The target is a leucine-rich repeat-containing N-terminal plant-type domain-containing protein from Brassicaceae.

Target sequence: MSLDNWKPAQTYYYDFIDLSENEISGSPARFLNQTEFLVEFKAAGNKLRFDMEKLTFSKTLTTLDLSRNLGFGKVPATVAGLQTLNVSQNHLCGKLPATKFPASAFAGNDCLCGSPLSPCKV

Starting minibinder sequence: MDGIFEILEAILAYLIKKQGLPERIRIKPIPELNGVIIDISLDDDEYRVFIEEKDDAIPISIEKQ

A model of the two together, with the target as the first chain:
């Protein structure tokens, strides 16, 4: 099943979505962009493939867990608006933005660097 | 199960005509079956939907908690 195929009805206000551990494919990008009033999105342990740098989040989103997926790219500075982030065990790479999140939120990626992880090599 | 999100939207349309906004949706696999459980919270009500793919059918049951 593919998250690209979810076309949520515009009359619904989804607050809390948990799709964790479901082998879902596709990208969360369209759903996250189009879902106003979303507070929490969890899709850990799926087959999602996405460019993390291109994800956009509603202002209401506080919790994002995309751990154990096939995400790539850099972590965007816009994650600073979240209260809880977990993007561990993906294929992300690049310098982290200034962040309040613990190292465990970023662990198990391909080549992330910068605090709270090891410094980036020159 | 390819049609799970279409099924979810149809179930929501049915339930919401009784007044309410979805607050929480959780989809979980059923380990020993080719199917899923969908937990839906709407206002004061909780629903559990069982969806199992069998042969040439997709039986669906909805239980109010």

All structures and outcomes here are computed predictions, and none has been tested by experiment.

When L8K/L21K is introduced into the starting binder, our first baseline, predicted binding declines. Binder L8, in the first helix, rests against target W6, and L21, in the following loop, against target Y13. The variant has no reliable pose, but charged lysines are plausibly poor substitutes for leucines that cover aromatic rings.

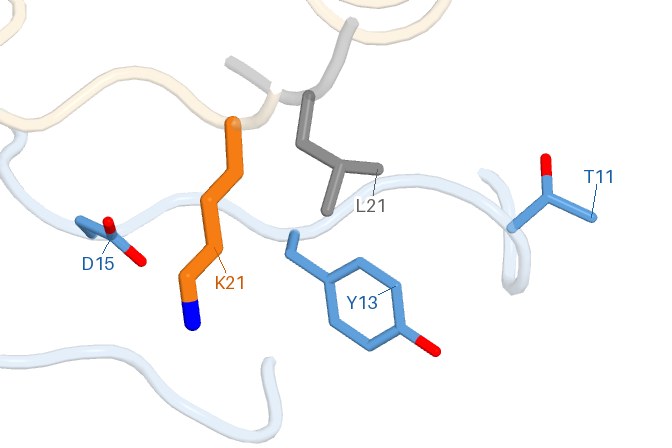
L21K is shown near target T11, Y13 and D15, with the old side chain gray, the new one orange and target residues blue. Only one of the repeated predictions is pictured each time, with dashes for its possible hydrogen bonds; some don't hold up in repeat predictions, and the text doesn't count them.

In the next step, L8Y/A13L renders the binder less sticky in the model. In the baseline helix, L8 contacts target W6 and A13 only grazes target Y12. Both replacements add bulk and might crowd these rings, although the variant's placement is too uncertain to tell.

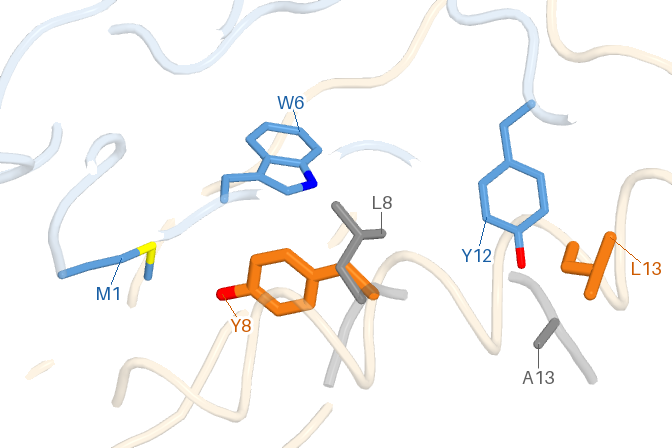
A13L and L8Y are shown with target M1, W6 and Y12.

I4L/P22G pushes predicted binding downward. Binder I4 lies against target M1, and the loop residue P22 against target Y12 and Y14. No dependable pose emerges. Glycine removes the proline ring and loosens the backbone, which could be costly, but the change at position 4 may also contribute.

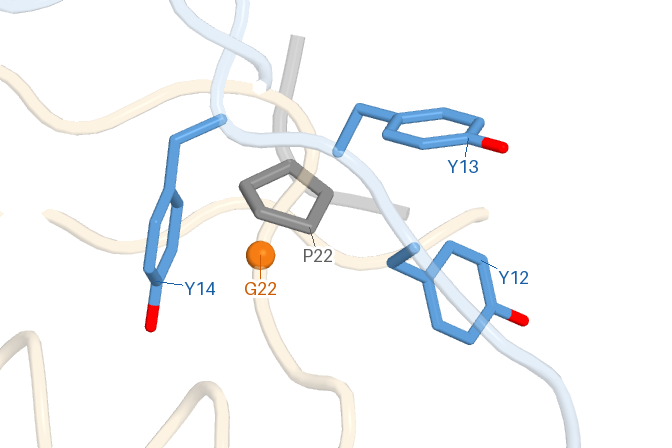
P22G is shown with target Y12, Y13 and Y14.

In the E9W/E23K variant, modelled recognition of the target is poorer. From the helix, binder E9 hydrogen-bonds to target W6, Y14 and the backbone of A9, and touches P8. E23, in the loop, pairs its backbone with target F16. The new contacts are uncertain, but tryptophan is bulky and cannot reproduce a carboxylate's hydrogen bonds.

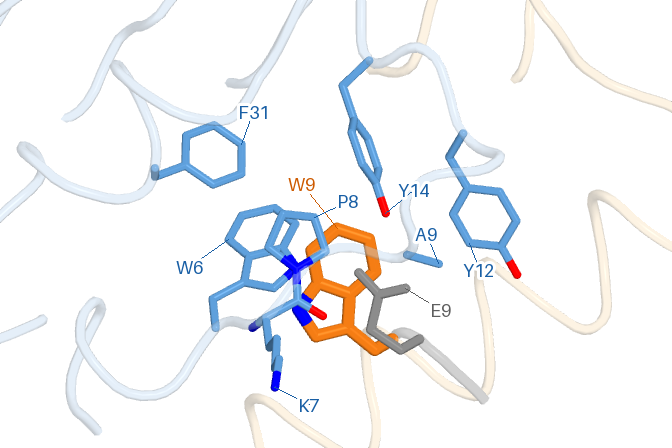
E9W is laid onto the earlier pose, among target residues including W6, P8, A9 and Y14.

If I4A/E23K is introduced, binding is expected to stay about the same. The smaller A4 hardly reaches target M1, while K23 keeps the backbone bond to target F16 and adds pairing with D15. Backbone bonds can survive a reversal of side-chain charge, and this tolerance points toward E9W as the trouble in the previous step. The baseline is unchanged.

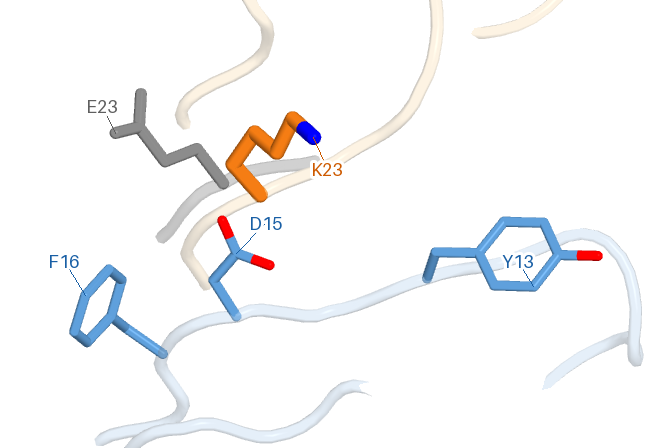
E23K is shown with target Y13, D15 and F16.

The predicted interface of F5R/E23R is worse than the baseline's. Binder F5 projects from the helix into a largely hydrophobic patch formed by target S2, L3, W6 and L19. The variant cannot be placed reliably. Since position 23 has already accepted a positive charge, arginine in this patch is the likelier problem.

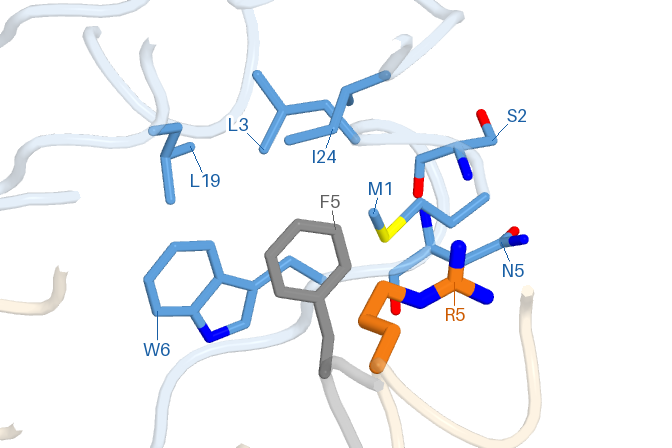
F5R is laid onto the earlier pose, among target residues including L3, W6, L19 and I24.

When E23K/P29A is introduced, predicted binding improves greatly. Binder P29, in the first strand, only leaned on target E21. A29 instead pairs its backbone with target D18, contacts L19 and makes a backbone hydrogen bond to N22, the role previously held by binder I27. The strand appears to slide along the target: binder I25 releases target D18 and gains Y12, R24 meets target D15, and K23 now just brushes target Y13.

Proline lacks the amide hydrogen needed for full strand pairing, so alanine plausibly permits this new register. That reading fits the unchanged outcome of I4A/E23K, although P29A is never tried alone. Both replacements enter the baseline.

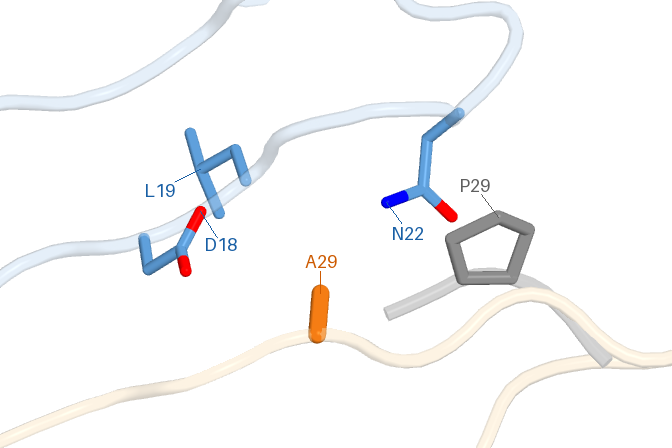
P29A is shown with target D18, L19 and N22, the old binder laid onto the new pose.

I4A/I38F makes the modelled binder stickier toward the target. A4 maintains contact with target M1, and F38, in the second strand, grazes that methionine where I38 had no steady contact. Binder V36 also reaches target M1, I27 gains target W6 and L21 gains target Y13, while E9 loses target A9 and L12 loses target Y12. Trimming the helix and enlarging a strand residue may repack the binder favorably, but their contributions cannot be separated. Both are carried into the baseline.

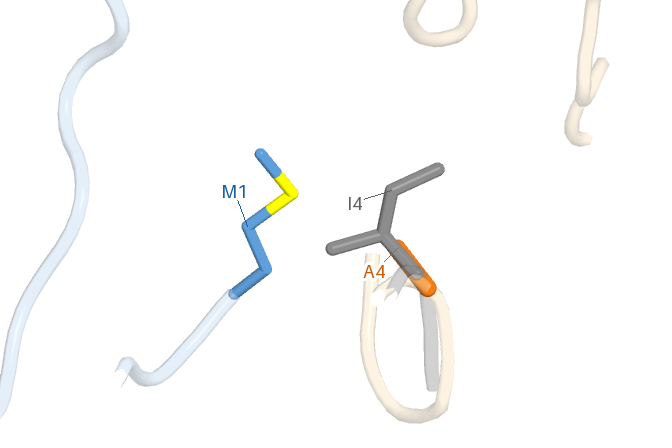
I4A is shown with target M1.

E6D/L8F pushes predicted binding sharply downward. In the helix, D6 skims target N5 as E6 did, and F8 still meets target W6. Binder L12 regains target Y12, but E9 loses target P8, L21 loses Y13 and I27 loses W6. The larger ring may disturb packing around the tryptophan, consistent with the earlier L8Y variant, though aspartate also suits a helix less well than glutamate.

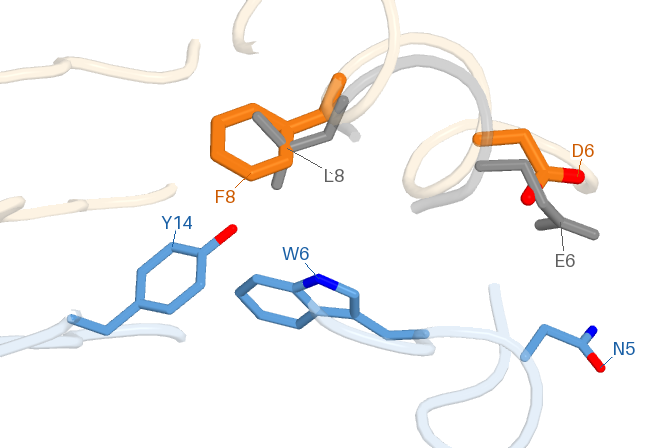
L8F and E6D are shown with target N5, W6 and Y14.

In the R24K/L33K variant, predicted recognition is essentially intact. Loop residue 24 remains positive and stays against target D15, while loop residue 33 makes no lasting target contact as either leucine or lysine. With little changed at the interface, the baseline stands.

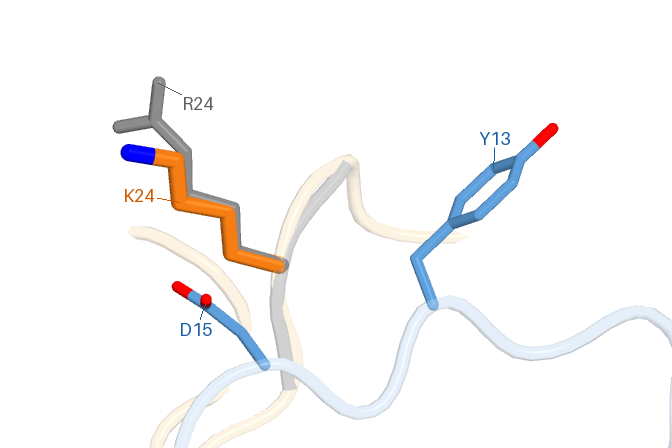
R24K is shown with target Y13 and D15.

If E6Y/E9L is introduced, binding is expected to weaken greatly. Y6 gains a hydrogen bond to target N5, but L9 scarcely touches target W6 and gives up glutamate's bonds to W6 and Y14. Binder L21 and I25 also lose their packing against target Y13. Position 9 probably needs to accept hydrogen bonds from the indole and phenol groups, which leucine cannot do.

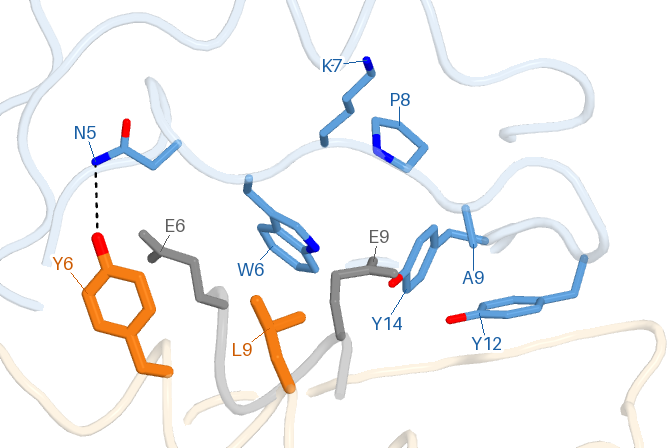
E9L and E6Y are shown among target residues including N5, W6, P8 and Y14.

The predicted interface of I16V/R24K is about as good as the baseline's. The shorter V16 still reaches from the helix to target Y12, and K24 again lies against target D15. Binder R26 gains a salt bridge to D15 without evident benefit. These conservative replacements are tolerated but not retained.

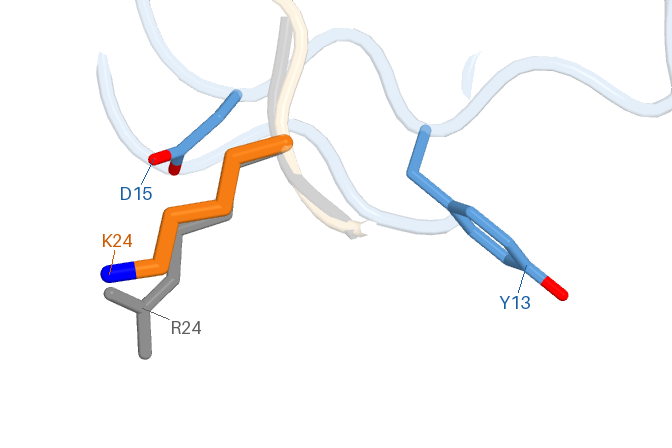
R24K is shown beside target Y13 and D15.

When F5Y/I25L is introduced, predicted binding declines. Baseline F5 contacts target M1, S2, L3, W6, L19 and I24, whereas Y5 gives up L19 and I24 and picks up N5. In the strand, L25 loses both packing and backbone pairing with target Y13. A hydroxyl may be unwelcome in the hydrophobic patch, and leucine favors strands less than β-branched isoleucine does, so either replacement could be responsible.

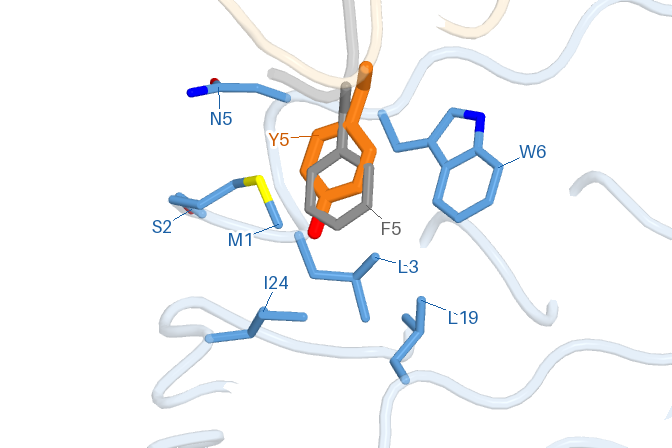
F5Y is shown among target residues including N5, W6, L19 and I24.

M1F/L12V leaves the binder less sticky in the model. Its first residue only grazes the target's own M1, before and after. In the helix, L12 reaches target Y14, while V12 contacts Y12 instead. Binder D2 and E9 gain hydrogen bonds, but L21 loses target Y13 and I25 loses its backbone pairing with that residue. Valine may be too short to support the fit around these tyrosines, though its effect is not isolated.

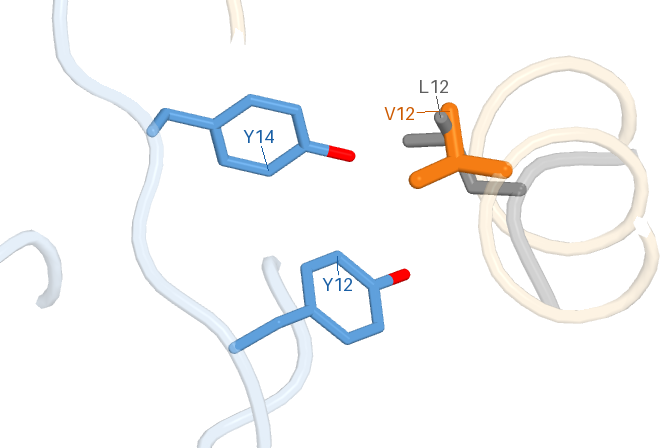
L12V is shown with target Y12 and Y14.

A4V/A29Q drives predicted binding far downward. V4 still touches target M1. Q29 keeps the backbone bond to target N22 and reaches target M1 and the backbone of target E23, but abandons D18 and L19. The pose shifts: binder K23 pairs with target F16, as in the old register, and F5 loses target L19 and I24. Glutamine may be too large for alanine's site, although valine could also displace the helix.

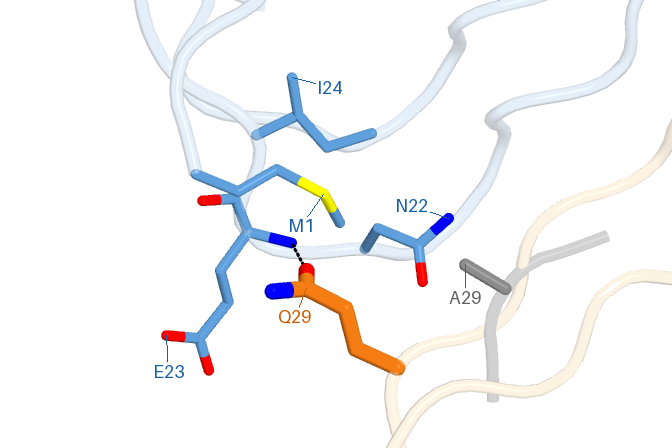
A29Q is shown with target M1, N22, E23 and I24, the old binder laid onto the new pose.

In the E9Q/I25F variant, modelled recognition is much poorer. Q9 preserves the hydrogen bonds to target W6 and Y14 but no longer packs against W6 and P8. F25 still contacts target Y12, Y13 and Y14, yet trades backbone pairing with Y13 for further bonding to D15. Binder L12 loses target Y14, and R24 loses target D15. Weaker bonds from a neutral amide or crowding by the ring could contribute, but the contacts do not settle the cause.

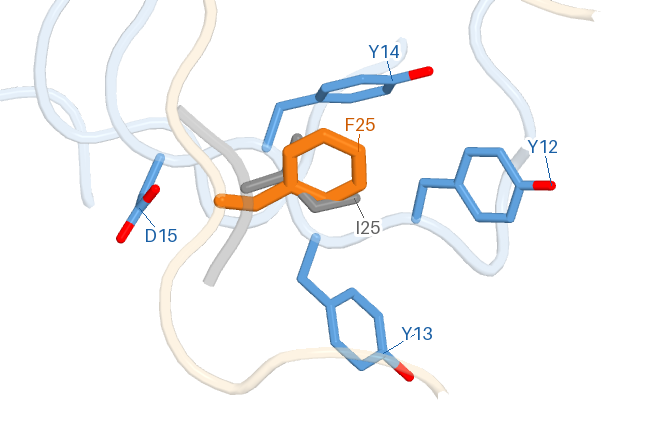
I25F is shown with target Y12, Y13, Y14 and D15.

The best design overall therefore carries I4A/E23K/P29A/I38F. Its interface is modelled with confidence, and its predicted binding is far better than that of the starting binder.

Final sequence: MDGAFEILEAILAYLIKKQGLPKRIRIKAIPELNGVIFDISLDDDEYRVFIEEKDDAIPISIEKQ

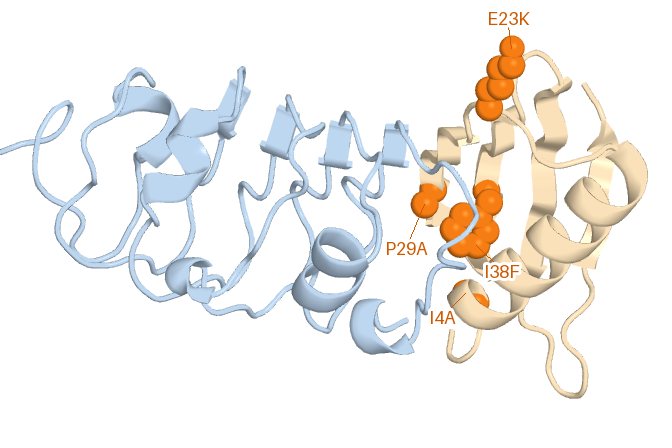
The whole final complex is shown with the target pale blue, the binder pale orange and side chains that differ from the start as orange spheres.

For this target, the predictions favor a binder that pairs a strand with the target's backbone and lays a helix across its exposed hydrophobic groups. Binder I25, I27 and A29 carry the pairing, along target Y13, D15, F16 and D18. Isoleucines suit positions 25 and 27, where they cover aromatic side chains, and position 29 favors a small residue with a free backbone NH.

On the helix, the predictions favor phenylalanine at 5 for the patch around target L3, W6, L19 and I24, leucines at 8 and 12 against target W6 and Y14, and glutamate at 9 to hydrogen-bond with those same rings. Binder L21 covers target Y12 and Y13, and A4 combines well with F38 near target M1. Valine is tolerated at 16, and lysine at 23, 24 and 33.

Since every step pairs its replacements, the cautions for single positions remain inferences. The predictions argue against charge in the hydrophobic contacts, aromatic rings at 8, leucine or phenylalanine at 25, any of the tested substitutes for E9, and proline or a long side chain at 29.